Q: The target is a DUF4160 domain-containing protein from Bacteroidales.

Target sequence: MPTIFEIFGLRFFFYSDEHRPIHVHVVKGDDDAKIQIEDEVKLVYNHGLKAKDLKRALELAGMYKEDIINVWNEYH

Starting nanobody, numbered sequentially along the chain: QVQLQESGGGLVQAGGSLRLSCAASGGSFILAVMGWFRQAPGKEREFVAASNGIDGSTYYADSVRGRFTISRDNAKNTVYLEMNSLKPEDTAVYYCAATRNADGGVDRPEKYEFWGQGTQVTVSS

Folding the sequences together gives this model.
Amino acid sequence: MPTIFEIFGLRFFFYSDEHRPIHVHVVKGDDDAKIQIEDEVKLVYNHGLKAKDLKRALELAGMYKEDIINVWNEYH
Amino acid sequence: QVQLQESGGGLVQAGGSLRLSCAASGGSFILAVMGWFRQAPGKEREFVAASNGIDGSTYYADSVRGRFTISRDNAKNTVYLEMNSLKPEDTAVYYCAATRNADGGVDRPEKYEFWGQGTQVTVSS
């Protein structure tokens, strides 16, 4: 499963067998979140990311939405 | 795989200018940091400049600050190094480097996952 990019200790990636709607996984240490990005950027779940990190993850997913979608289309 | 291709090197007289380009192709990920290193014969590869495309930050080695400018075109996955007021000590092979990881120090070669083959810059007196 390819890492898309990493910043602020947040690693954005896909699982290789994932399906629509388009979404990205974010991990920091033992904590993770899933963010849907297809129609709108929205949190699917958060397993332990702190509020500051979650806010950053949602902002970054929004900023790079189109780039993340392009990566998704190459892998799925 | 990501491939990095440098261009724009050459021979220039001291005080002159050159613009290097590095285009990234292949791969299905975001190159968060792109930058430049250089290596003169008999010396270790040294940091020149880097651009963090996620937050827009730029970084320069002290030896080139004020003379070199790094810029980036994310739409073309291309990074540029505009080199002005060139000196003979700037003579080196210049390498483009890139990584998906924007965290940590940008001046360490081991941070970078992808490397170009290098372009020669020679500055004559």

A: All structures and effects here are computed by comparing predicted interfaces, and none is measured.

Q: The first mutant has F29M and R100G. Phe29 in CDR1 grazes target Thr3, Ile4, Val71 and Tyr75. Arg100 in CDR3 contacts target Thr3 and makes a backbone hydrogen bond with Glu6. What happens?

A: Predicted affinity decreases, and the starting design remains the incumbent. No reliable pose emerges. Glycine may loosen CDR3, but either change could be responsible.

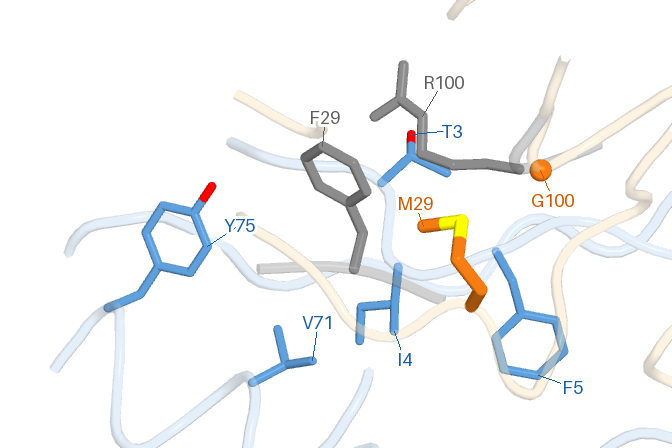
R100G and F29M overlaid on the earlier pose near target Thr3, Ile4 and Tyr75, with old side chains gray, new ones orange and target residues blue. In every panel, a dashed line is a polar contact in that particular model; the description keeps to bonds found in a majority of the models.

Q: What about N101G, where the CDR3 asparagine rests against target Glu6?

A: It comes out behind in the prediction. The binder's placement becomes uncertain, perhaps because glycine adds flexibility between two residues that pair with the target's backbone.

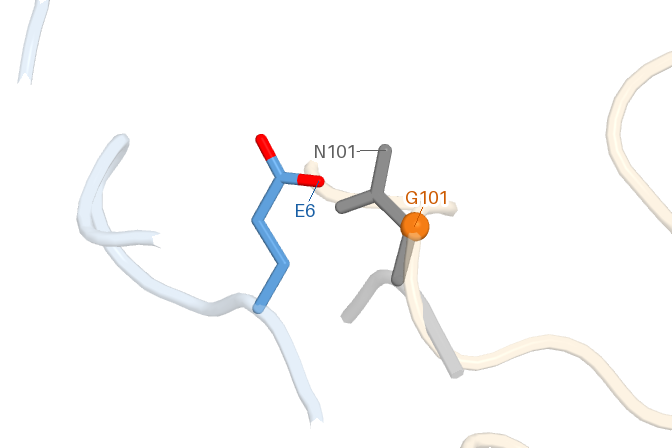
N101G overlaid on the earlier pose beside target Glu6.

Q: Next are S28L, F29W and G53F. Ser28 hydrogen-bonds to target Glu74, Phe29 makes only light contacts, and the backbone of Gly53 in CDR2 bonds to target Tyr64.

A: The prediction is essentially unchanged, so none is kept. Leu28 still touches Glu74 and Trp29 lies against target Pro2 and Thr3, while Phe53 only brushes Tyr64. Added packing may offset the two lost hydrogen bonds.

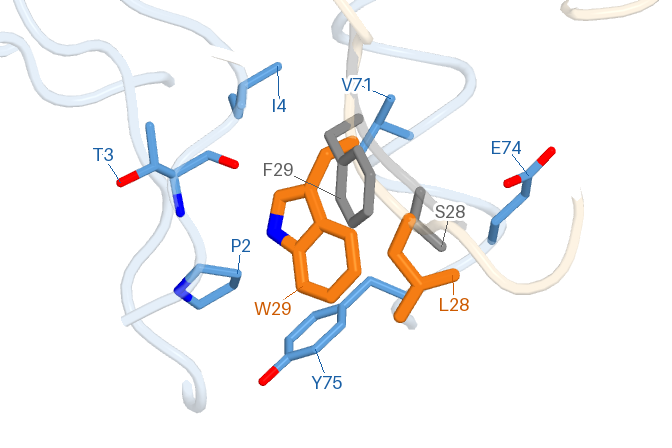
F29W and S28L near target Pro2, Thr3 and Glu74.

Q: How does G27S fare? This CDR1 glycine just reaches target Glu74.

A: It scores level with the incumbent and is dropped. Serine's contact with Glu74 is equally faint.

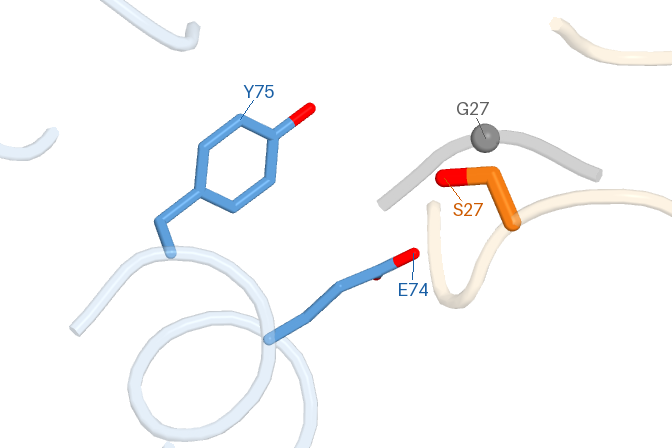
G27S near target Glu74 and Tyr75.

Q: And I54L? Ile54 in CDR2 sits against target Phe5, Ile7 and Tyr64, with its backbone hydrogen-bonded to Tyr64.

A: Predicted affinity increases, making this the incumbent. Leucine keeps the same partners, so the contacts don't explain the gain. Its different branching may suit this hydrophobic patch.

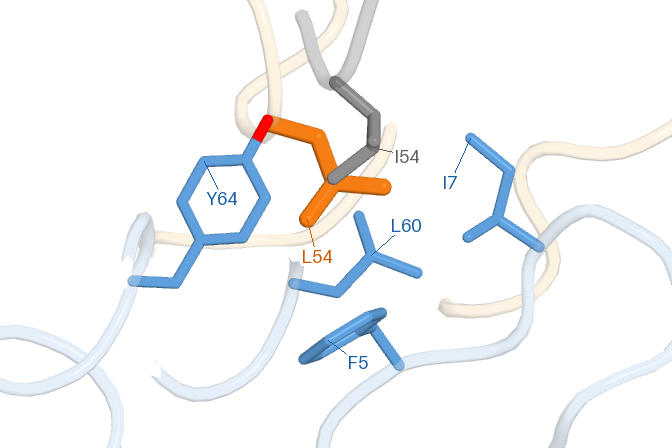
I54L among target Phe5, Ile7, Leu60 and Tyr64.

Q: Now L54M with R100L. Leu54 occupies that patch, while Arg100 touches target Thr3 and pairs with the Glu6 backbone.

A: The pair is computed to be strongly unfavorable. Without a dependable pose, neither change can be singled out.

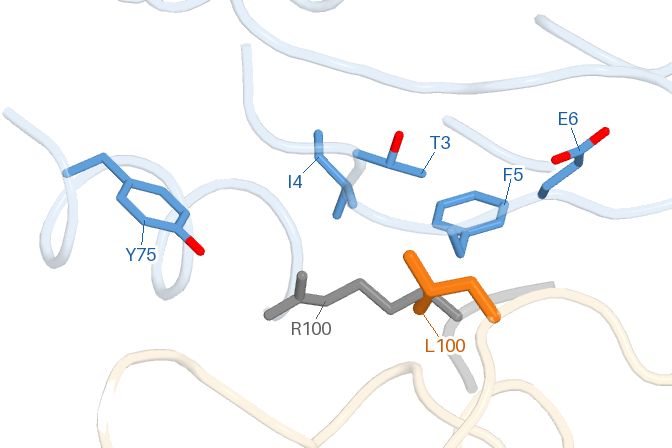
R100L overlaid on the earlier pose near target Thr3, Phe5 and Glu6.

Q: What of R100L, N101S and A102Q together? Arg100 and Asn101 contact target Thr3 and Glu6, respectively. Ala102 touches target Ile7 and pairs with the Glu6 backbone.

A: Predicted affinity holds steady, and the incumbent stays. Both backbone bonds survive, and Gln102 adds packing on Glu6 as Ser101 draws away. CDR1 gains contacts on balance, but Leu54 loses target Ile7 and its bond to Tyr64, so the effects may cancel.

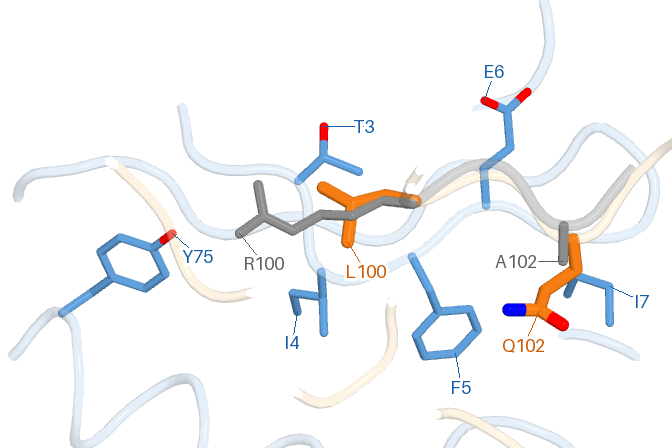
R100L and A102Q along target Thr3 to Ile7.

Q: And N101S alone, replacing the asparagine that lies against target Glu6?

A: It is computed to be neutral and is set aside. Serine maintains the contact, suggesting that the amide is dispensable here.

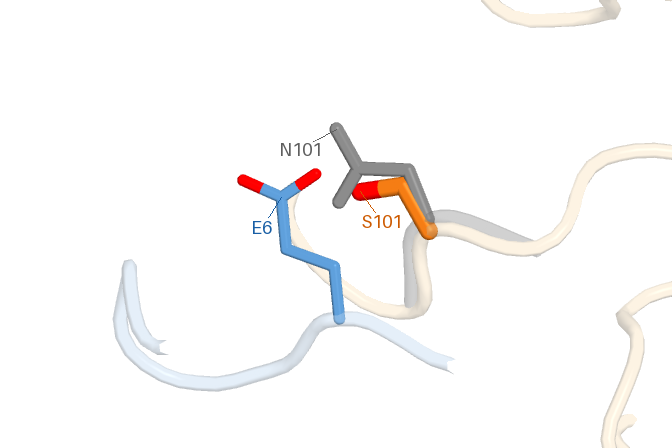
N101S beside target Glu6.

Q: Consider I30V, L31W and D103A. In CDR1, Ile30 touches target Asp67 and Val71, and Leu31 touches target Phe5 and Asp67. Asp103 in CDR3 lies near target Glu6, contacts Ile7 and Phe8, and hydrogen-bonds to the Phe8 and Gly9 backbone.

A: This mutant scores far below the incumbent and has no trustworthy pose. Alanine cannot make aspartate's side-chain hydrogen bonds, and tryptophan may crowd the interface, but the causes cannot be separated.

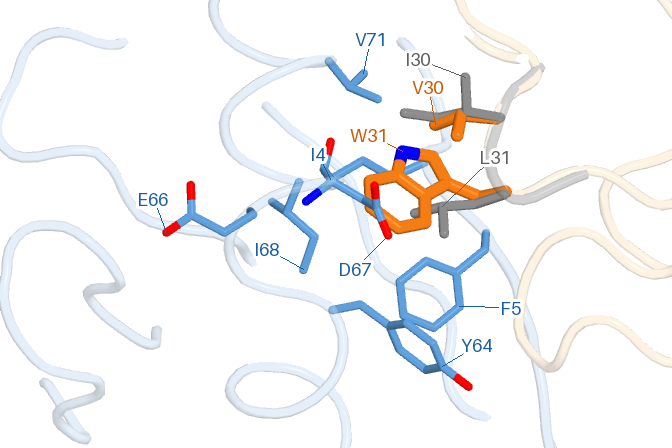
L31W and I30V overlaid on the earlier pose near target Phe5, Asp67 and Val71.

Q: What does G27S do alongside Leu54? Here Gly27 skims target Tyr75.

A: The prediction hardly moves, and glycine stays. Ser27 brushes target Glu74 instead. Ile30 picks up target Ile4 and Phe5 while Ser28 and Leu31 shed contacts, apparently an even trade.

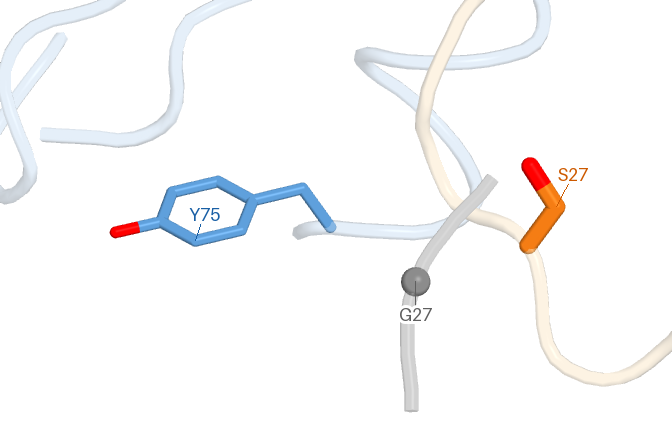
G27S near target Tyr75.

Q: Next come L54F, T99S and R100P. Leu54 contacts target Phe5, Ile7 and Tyr64, Thr99 in CDR3 has no stable partner, and Arg100 pairs with the target's Glu6 backbone.

A: Predicted affinity decreases sharply, and the pose is unresolved. Proline lacks a backbone NH and restricts the chain, which could disrupt that pairing, though the other changes may contribute.

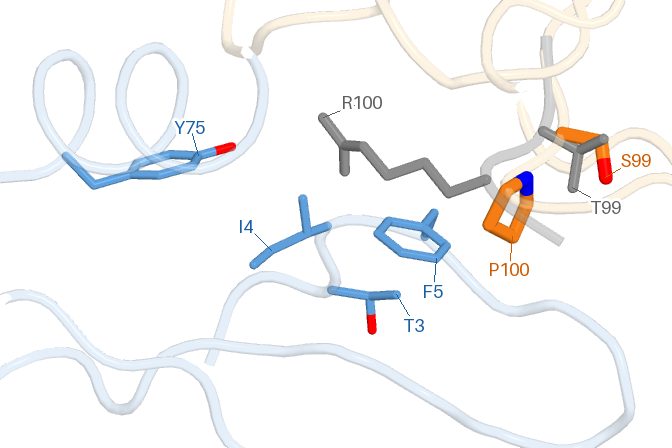
R100P and T99S overlaid on the earlier pose near target Thr3, Ile4 and Phe5.

Q: What about R100L by itself, removing the arginine that rests on target Thr3?

A: It comes out far behind in the prediction, with no convincing pose. The same leucine is tolerated alongside N101S and A102Q, so its effect seems to depend on its neighbors.

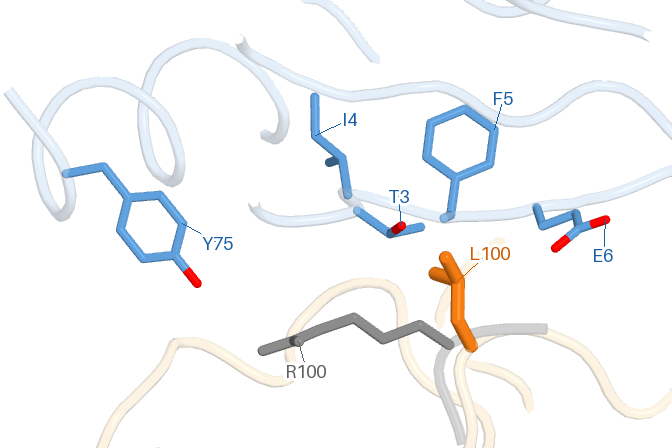
R100L overlaid on the earlier pose along target Thr3 to Glu6.

Q: How about L54M with A102Q? Leu54 lies in the target's hydrophobic patch, and Ala102 meets target Ile7 and the Glu6 backbone.

A: The pair is computed to be favorable and becomes the incumbent. Met54 keeps target Phe5 and Tyr64 but loses Ile7 and the hydrogen bond. Gln102 adds packing on Glu6, while Asp103 leaves that like charge and stops packing on target Phe8. Extra packing and less repulsion may help, though neither change is tested alone.

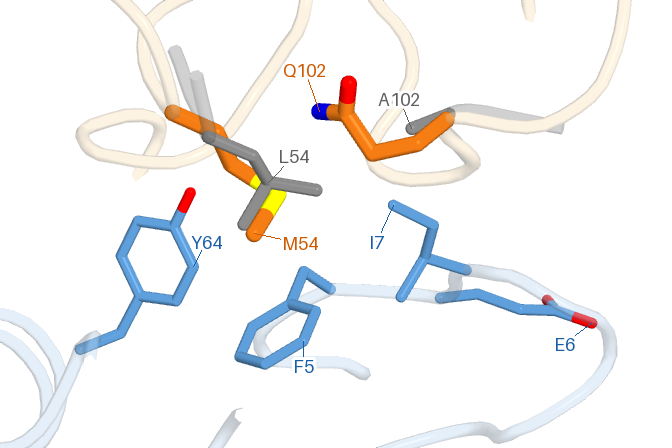
L54M and A102Q with target Phe5, Glu6, Ile7 and Tyr64.

Q: And L31F? Leu31 touches target Phe5 and Asp67.

A: It scores above the incumbent and replaces it. Phe31 keeps both partners and adds target Ile4, Tyr64, Ile68 and Val71. The larger ring probably fills a mostly hydrophobic groove between the target's strand and helix.

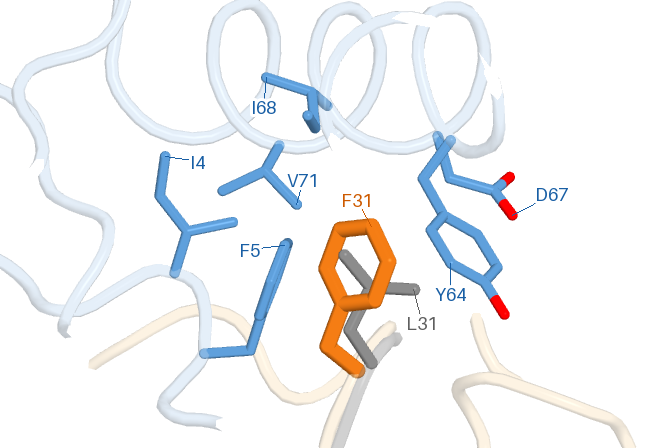
L31F among target Ile4, Phe5, Tyr64, Asp67, Ile68 and Val71.

Q: Now N101S with K111R. Asn101 contacts target Glu6, and Lys111 in CDR3 has no lasting contact.

A: Predicted affinity decreases. Ser101 only grazes Glu6, Arg111 finds no partner, and Asp103 again approaches Glu6. Repulsion may contribute, but serine alone was neutral earlier, so the blame is uncertain.

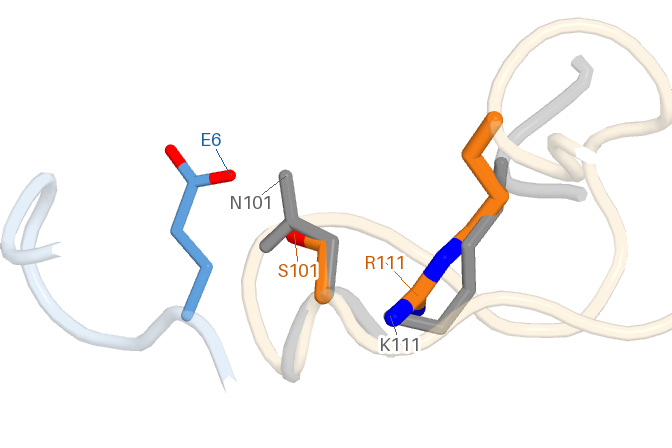
N101S and K111R, with target Glu6 drawn.

Q: What does N101E do to that same contact with target Glu6?

A: It is computed to be unfavorable. Glu101 still lies against Glu6, so two negative charges probably repel. Asp103 also loses its bond to the target's Gly9 backbone.

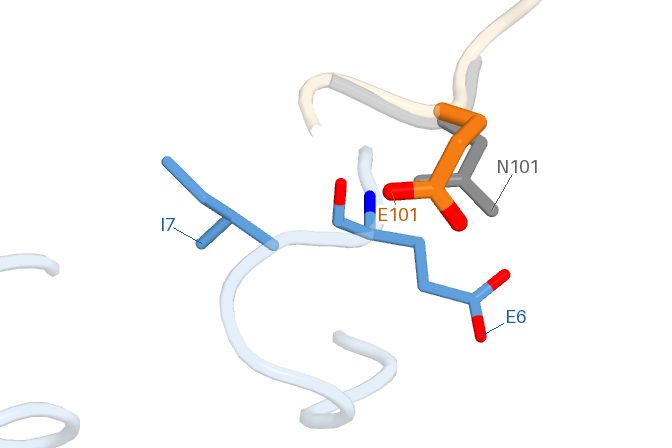
N101E near target Glu6 and Ile7.

Q: Take G27S, A32L and R100L. Gly27 skims target Tyr75, Ala32 in CDR1 has no steady partner, and Arg100 hydrogen-bonds to the backbone of target Thr3 and Glu6.

A: This mutant comes out ahead in the prediction and is the new incumbent. Ser27 packs against target Asn70, Val71 and Glu74, bonding to Glu74 through side chain and backbone as Ser28 lets go. Leu100 loses the Thr3 bond but keeps its packing and the Glu6 pairing. Met54 regains the bond to target Tyr64. Leu32 makes no stable contact but might reshape the loops, and no single change can be credited.

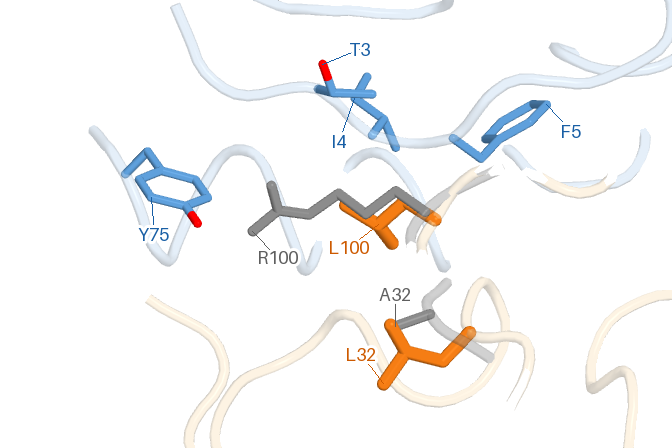
R100L and A32L near target Thr3, Ile4, Phe5 and Tyr75.

Q: And G26L, where the CDR1 glycine lightly touches target Glu74?

A: It scores below the incumbent. Leu26 merely brushes target Tyr75, and Ser27 loses Asn70 and Val71. Glycine may allow a bend that positions its neighbor.

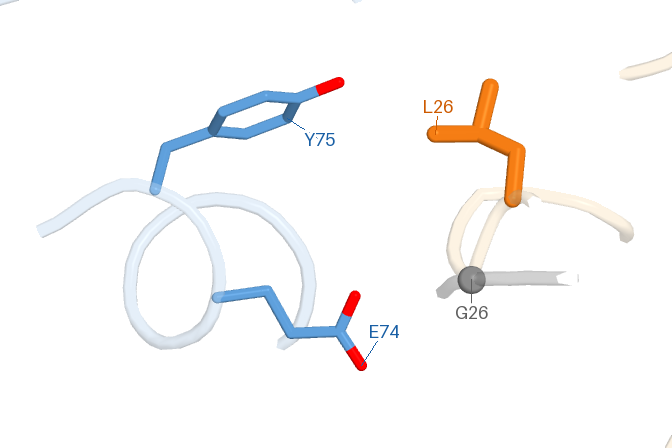
G26L near target Glu74 and Tyr75.

Q: Which design is best overall?

A: The one carrying G27S, L31F, A32L, I54M, R100L and A102Q. Its predicted affinity is far above the starting design's, and its interface is modelled with confidence.

Final sequence: QVQLQESGGGLVQAGGSLRLSCAASGSSFIFLVMGWFRQAPGKEREFVAASNGMDGSTYYADSVRGRFTISRDNAKNTVYLEMNSLKPEDTAVYYCAATLNQDGGVDRPEKYEFWGQGTQVTVSS

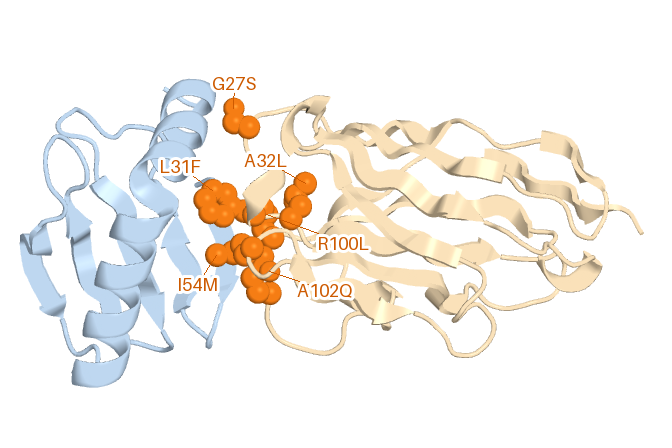
The final complex, with the target pale blue, the binder pale orange and side chains that differ from the start as orange spheres.

Q: What does this target want from a binder?

A: The predictions favor hydrophobic packing between the target's strand and helix: phenylalanine at binder position 31, and leucine or methionine at 54 against target Phe5 and Tyr64. Along the helix, Ile30 meets target Asp67, and a small polar Ser27 bonds to target Glu74, although that serine made no difference alone.

In CDR3, they favor backbone pairing from positions 100 and 102 to target Glu6, with Gln102 also packing on Glu6 and Ile7. Position 101 suits a neutral polar side chain, and Asp103 bonds to the backbone of target Phe8 and Gly9.

They disfavor glycine or glutamate at 101 and leucine at 26. Glycine and proline at 100 appear only in losing combinations, and leucine there is tolerated only alongside Gln102 and other changes.